The site on this HypC/HybG/HupF family hydrogenase formation chaperone, from a Hydrogenedentes bacterium, poses a mixed chemical problem. Its strands and loops set leucine, methionine and alanine beside acidic side chains and backbone polar groups, so a binder must cover greasy surface without stranding hydrogen-bonding partners. All structures and binding effects described here come from computation, not experiment.

Target sequence: MCLAIPGKVIQIDESDPTLRMAKVQFAGVIKEISLALTPEVTEGMYVLVHAGMAINAVDEEEAERILEEFEEADMNMEIPPEEPSA

The starting design, a 92-residue helical minibinder and the first parent sequence: SMEELIDLLIRMIDLADELAKKAESHSPKRLRRHLRNMHEFMYHDFPEEYREFRKDAKKYDPEDFKELERLYKEFIRSYYRLERAVDELEAQ

Here is the predicted structure of the unmutated complex.
Amino acid sequence: MCLAIPGKVIQIDESDPTLRMAKVQFAGVIKEISLALTPEVTEGMYVLVHAGMAINAVDEEEAERILEEFEEADMNMEIPPEEPSA
Amino acid sequence: SMEELIDLLIRMIDLADELAKKAESHSPKRLRRHLRNMHEFMYHDFPEEYREFRKDAKKYDPEDFKELERLYKEFIRSYYRLERAVDELEAQ
């Protein structure tokens, strides 16, 4: 599976309990994501997404660890930038 | 992991068949969106993951590849069963 940044579920449309749709926030954008494969997901939880569908829920601690890992990679950009060769 | 991909395929097949059985309980627009999501997974995500596993085939049990291939075929069939159900729903 491709590596993905967790998205936070901010609003769920419960009108179709089998095909729930959610607004999920990633970094700076909000996307509409299907929760049909993850019926246990509630607002405020984090999800990993593939093909427009949440495939896993992750808890807040795991999401924070993943986000911190990405932030540490971004902080390493404070040194002079070098073109990645591989 | 391969086990995670196998589990995901099983869940997607089961959901697609549930939706097909109850198609009139759902909006055609949401069902078409789900079909679009399945299609993207079918032609993009799964082949990419399968190819990555094949690069290191020695690490994996050959029977797991047979299971993935069987499930992928079942997934494609479940997609067309759902598509047919939605087509019939929209024709009413």

The first mutant, L8K with H26A, ranks far lower. No reliable bound arrangement emerges. In the parent sequence, binder Leu8 on helix 1 rests against target Ile55, while the binder's loop residue His26 hydrogen-bonds to target Asp16 and lies against Thr18 and Leu19. Either adding charge at the first site or trimming the second could be responsible.

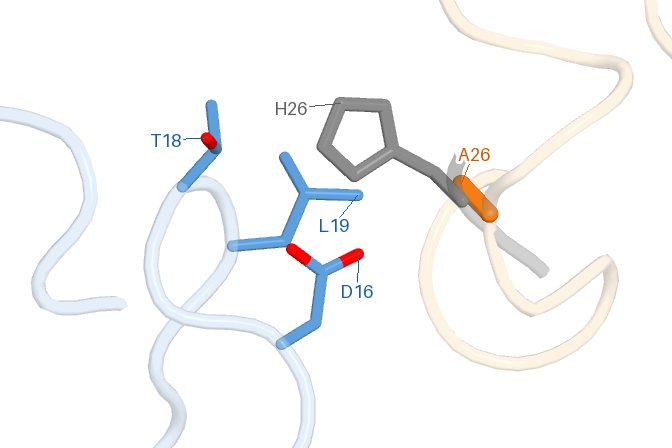
H26A beside target Asp16, Thr18 and Leu19, with the old side chain gray, the new one orange and target residues blue. In every panel, a dashed line is a polar contact in that particular model; only those that persist from model to model count as bonds in the text.

L15F with H26V is expected to be a much weaker binder. On helix 1, binder Phe15 keeps leucine's contacts with target Ala36 and Leu37 and adds Leu19. Binder Val26 still meets target Thr18 and Leu19 but cannot hydrogen-bond to Asp16, a plausible cost.

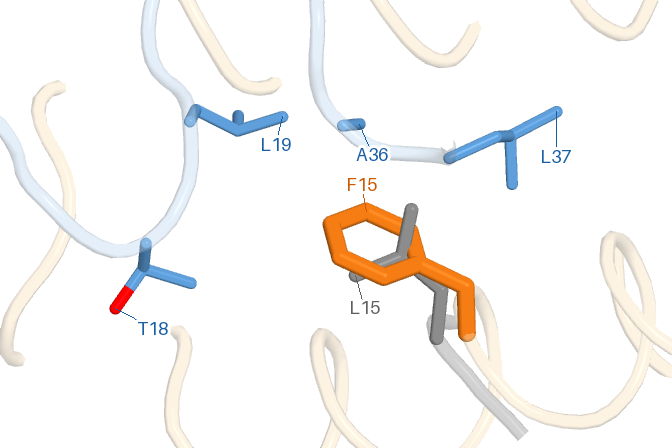
L15F near target Thr18, Leu19, Ala36 and Leu37.

D7E with H26Y also ranks far lower. Binder position 7 has no lasting target contact either way. Tyr26 covers the same target residues as histidine but hydrogen-bonds to Thr18 instead of Asp16, and binder Asp45 loses its bond to target His50. A polar ring alone seems not to replace histidine.

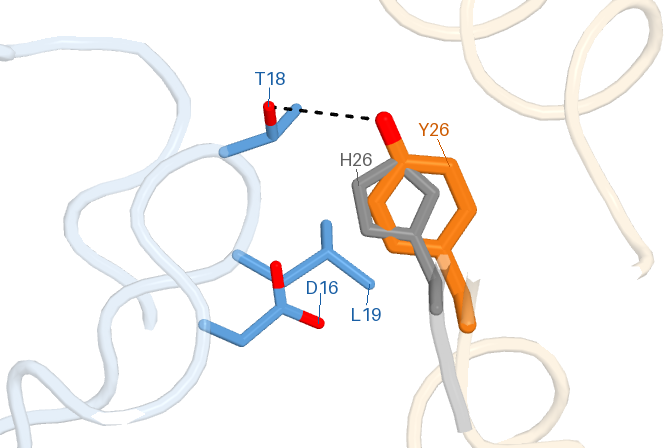
H26Y near target Asp16, Thr18 and Leu19.

Combining R11H, L15F and F41L gives a lower rank. Binder Arg11, on helix 1, donates hydrogen bonds to the backbone of target Leu37 and Ile55; the shorter histidine merely leans on Leu37. Binder Phe15 adds target Thr18 and Leu19, while Leu41 on helix 2 pulls back from target Ala51. The extra packing apparently fails to cover the losses.

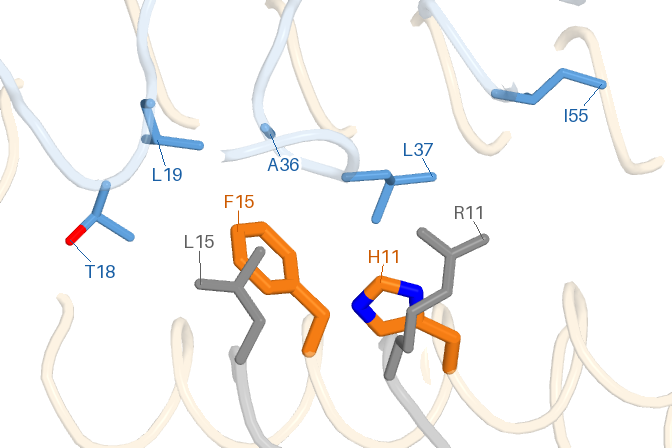
L15F and R11H with target Thr18, Leu19, Ala36, Leu37 and Ile55.

The mutant carrying R11M, D45N and E49I is expected to bind much more weakly. Binder Met11 touches target Leu37 without arginine's hydrogen bonds. On helix 2, Asn45 preserves the bond to target His50, but Ile49 gives up glutamate's bond to the target Met1 backbone. Losing these backbone partners may explain the drop.

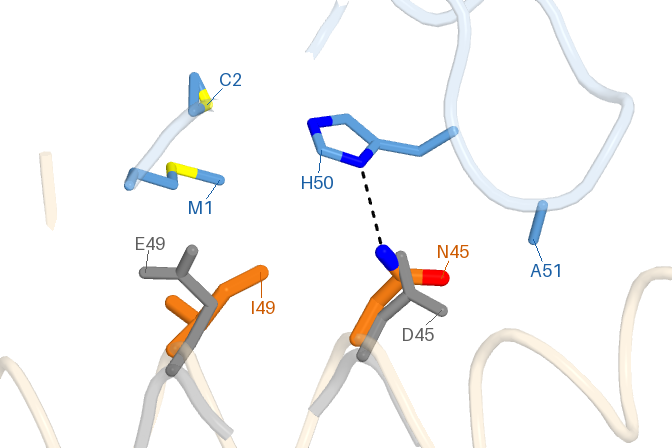
D45N and E49I near target Met1, Cys2, His50 and Ala51.

R30Q with R33K ranks about level with the parent sequence. These helix 2 arginines form salt bridges to target Asp13 and Glu32, respectively, and hydrogen-bond to the target backbone. Their replacements keep only the packing on target Met21, while binder His34 gains a bond to target Ser34. The salt bridges look dispensable here, perhaps because water competes for them.

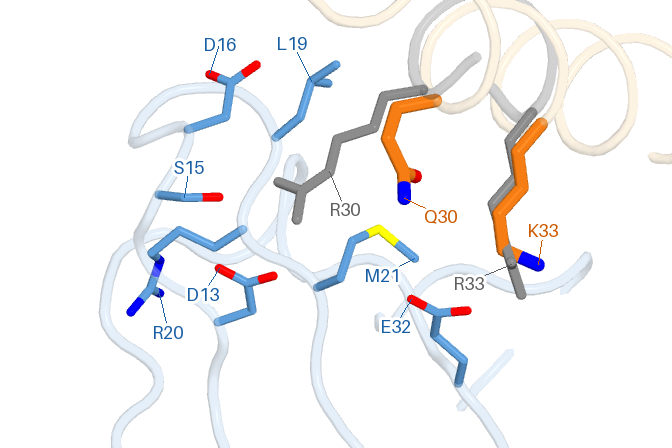
R30Q and R33K with target Asp13, Leu19, Met21 and Glu32.

Together, M12L, N37L and F41I rank higher, and this mutant becomes the parent sequence. Binder Leu12, on helix 1, keeps target Leu37 but lets go of Met53. On helix 2, binder Leu37 lies against target Gly52 and Met53, and Ile41 retains Ala51. Binder His34 also bonds to target Ser34. Replacing a polar amide over this nonpolar patch may help, though no substitution is tested alone.

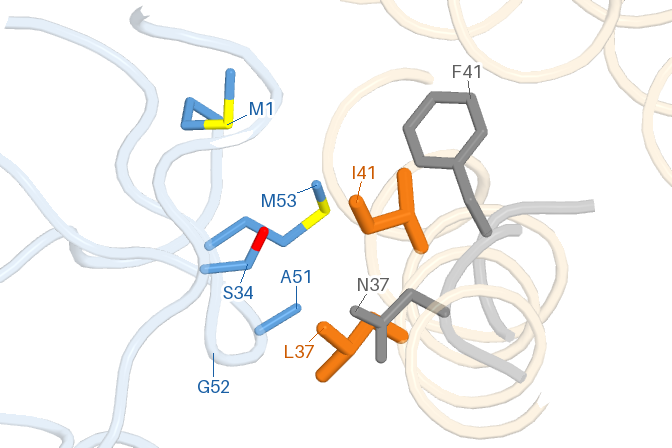
N37L and F41I near target Ala51, Gly52 and Met53.

L5I, L31F and I41L yield a mutant that ranks far lower. Binder Ile5, on helix 1, loses a faint contact with target Met1. On helix 2, Phe31 presses more fully on target Leu19, and Leu41 still meets Ala51. These modest contact changes do not explain so large a fall.

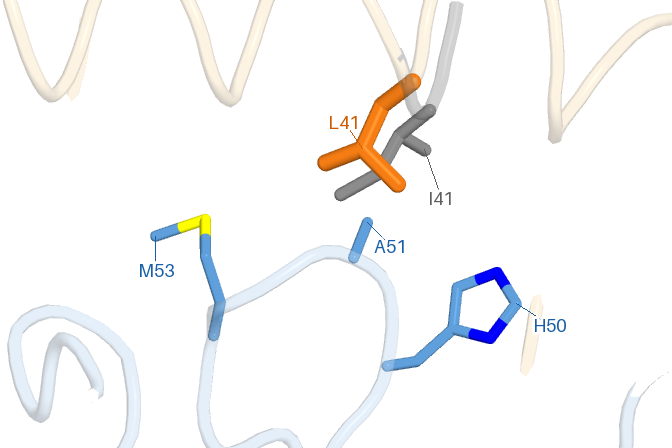
I41L beside target His50, Ala51 and Met53.

With R30H, H34M and F53L, the design is expected to be a weaker binder. Binder His30 only grazes the target loop, losing the Asp13 salt bridge and the Leu19 backbone bond. Binder Met34 trades its bond to target Ser34 for packing on Met53, and binder position 53 stays off the interface. The combined polar losses may outweigh the nonpolar gain.

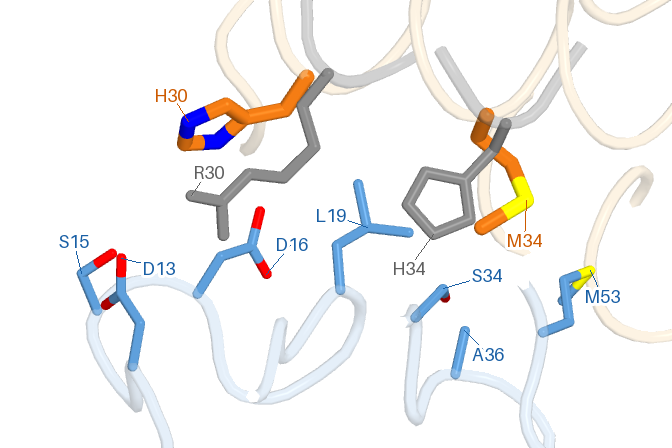
H34M and R30H with target Asp13, Leu19, Ser34 and Met53.

L5Y with M42I is expected to be a stronger binder and is carried forward as the parent sequence. Binder Leu5 only brushes target Met1, whereas the larger tyrosine ring settles against Cys2. Binder position 42, on helix 2, makes no persistent target contact, but binder Leu12 regains target Met53 as binder Leu37 leaves it. The ring is the more visible explanation, although Ile42 could act indirectly.

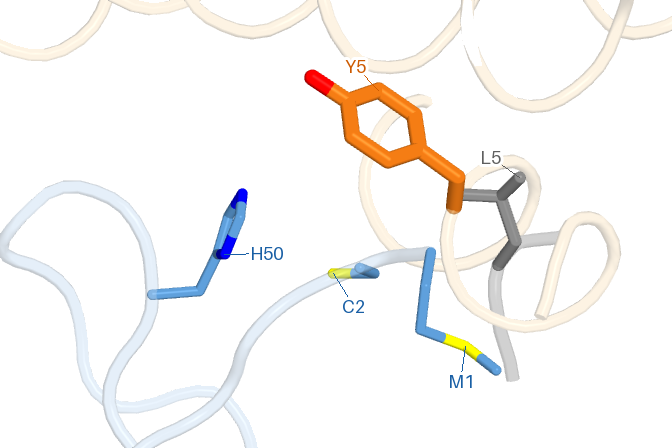
L5Y near target Met1, Cys2 and His50.

The combination of L8A, R30A and E49I ranks lower. Binder Ala8 sits against target Ile55 and Ile49 against His50, both firmer contacts than before. Binder Ala30, however, loses the polar links to target Asp13 and Leu19, along with the Met21 packing that even glutamine keeps. Alanine may simply be too short.

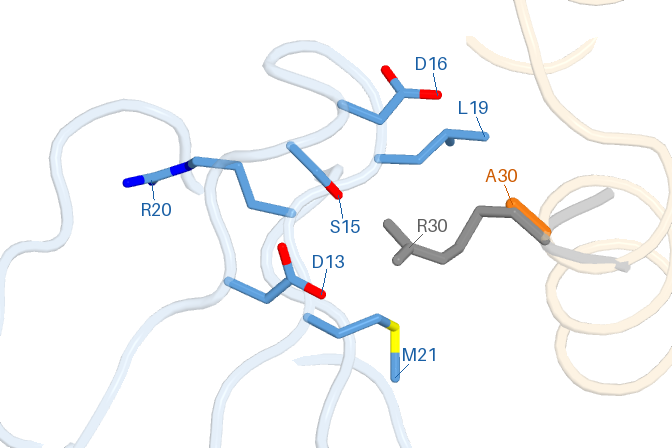
R30A near target Asp13, Leu19 and Met21.

L8S with R11V falls far below the parent sequence in rank. Binder Ser8 loses leucine's light contacts, and Val11 touches target Leu37 but cannot donate hydrogen bonds to the backbone. Binder Leu15 also leaves target Ala36, suggesting that helix 1 is less well seated.

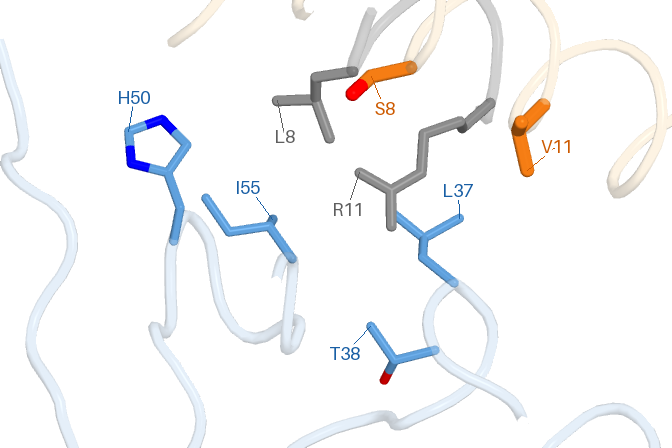
R11V and L8S with target Leu37, Thr38, His50 and Ile55.

A mutant with R11Y, L12Y and E52Y is expected to bind more weakly. Binder Tyr12 adds hydrogen bonds to the side chain and backbone of target His50, and Tyr52, on helix 2, reaches target Met1. Yet binder Tyr11 only rests on target Leu37, and the gains seem not to repay arginine's lost backbone bonds.

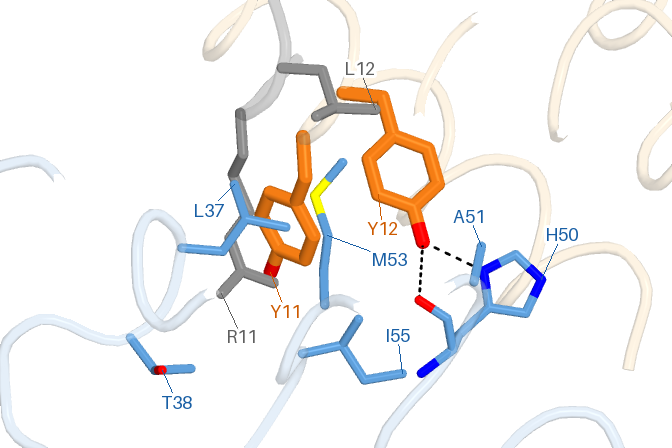
L12Y and R11Y near target Leu37, His50, Met53 and Ile55.

R11E, H26P and L37E together rank far lower. The complex cannot be modelled with confidence. Chemically, glutamate reverses the charge at binder position 11, proline removes the partner of target Asp16, and binder Glu37 brings charge where leucine meets target Gly52 and Pro84. Any of these could contribute.

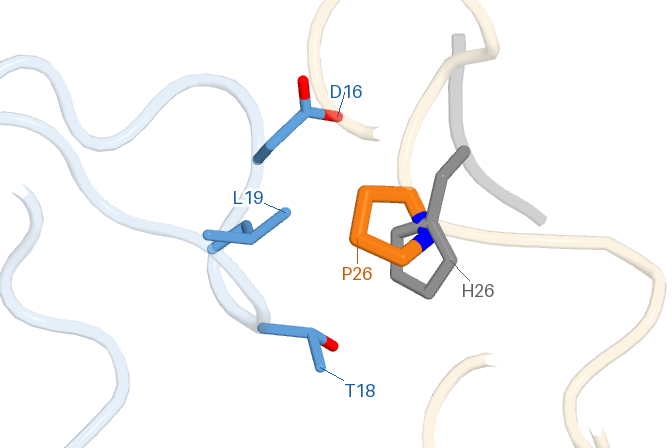
H26P beside target Asp16, Thr18 and Leu19.

For L37P, D45F and E49R, the expectation is a weaker binder. Binder Pro37 shifts from target Gly52 and Pro84 to Ala51 and Met53, and proline may strain helix 2. Binder Phe45 covers target His50 and Ala51 without aspartate's hydrogen bond, while Arg49 remains marginal near target Met1 and Cys2.

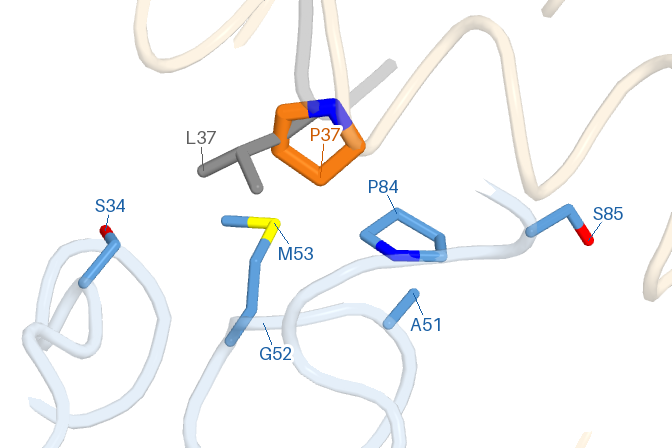
L37P near target Ala51, Gly52, Met53 and Pro84.

L19Y with E49L ranks lower. Binder Tyr19, on helix 1, keeps its contact with target Leu19 and adds a bond to the Thr18 backbone, while Leu49 stays peripheral. However, binder His26 loses target Thr18 and His34 loses target Ser34, so the ring may displace useful neighbours.

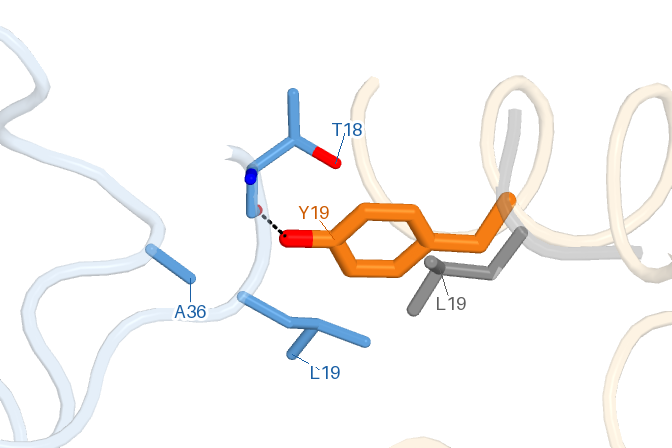
L19Y with target Thr18, Leu19 and Ala36.

R33E with D45E leaves the rank essentially unchanged, and the parent sequence stands. Binder Glu33 keeps target Met21 without the Glu32 salt bridge, again suggesting that bridge is optional. Binder Glu45 lies against target His50 and Ala51 without a hydrogen bond, while binder Tyr5 gains one to His50, perhaps compensating.

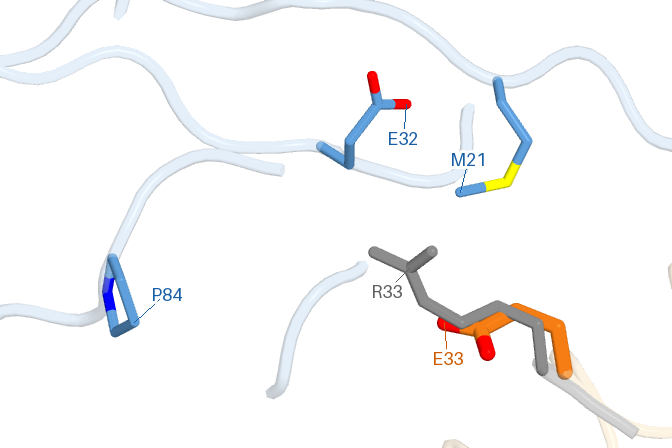
R33E near target Met21, Glu32 and Pro84.

The best design overall carries L5Y, M12L, N37L, F41I and M42I. It is expected to be a much stronger binder than the start, and its interface is modelled with confidence.

Final sequence: SMEEYIDLLIRLIDLADELAKKAESHSPKRLRRHLRLMHEIIYHDFPEEYREFRKDAKKYDPEDFKELERLYKEFIRSYYRLERAVDELEAQ

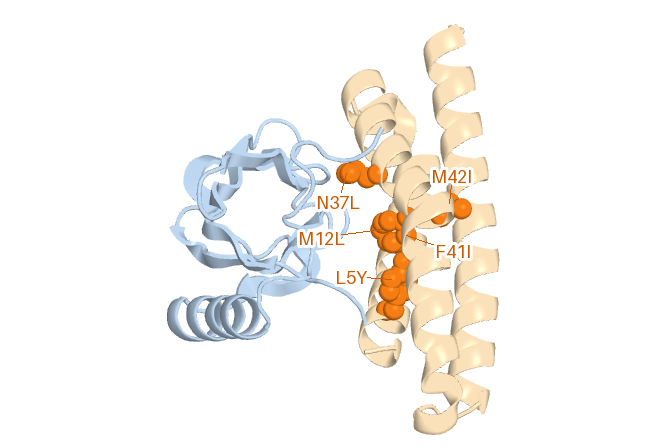
The final complex, with the target pale blue, the binder pale orange and side chains that differ from the start as orange spheres.

The predictions favor a nonpolar contact surface held by well-placed hydrogen bonds. Binder Arg11 supplies a long donor to the backbone of target Leu37 and Ile55, and binder His26 pairs with target Asp16. Every mutant replacing either ranks lower, although each carries other substitutions too.

Around these, the predictions favor aliphatic binder residues: Leu12 and Leu15 over target Ala36, Leu37 and Met53, Leu19 against target Leu19, Leu37 over target Gly52, and Ile41 on target Ala51. Binder Tyr5 against target Cys2 and His34 bonded to target Ser34 are worth retaining. Binder positions 30, 33 and 45 accept some long polar alternatives, with packing on target Met21 and His50 preserved. The modelled results argue against trading the key hydrogen bonds for bulk, enlarging binder positions 15 or 19 to aromatics, or putting proline or charge at binder position 37.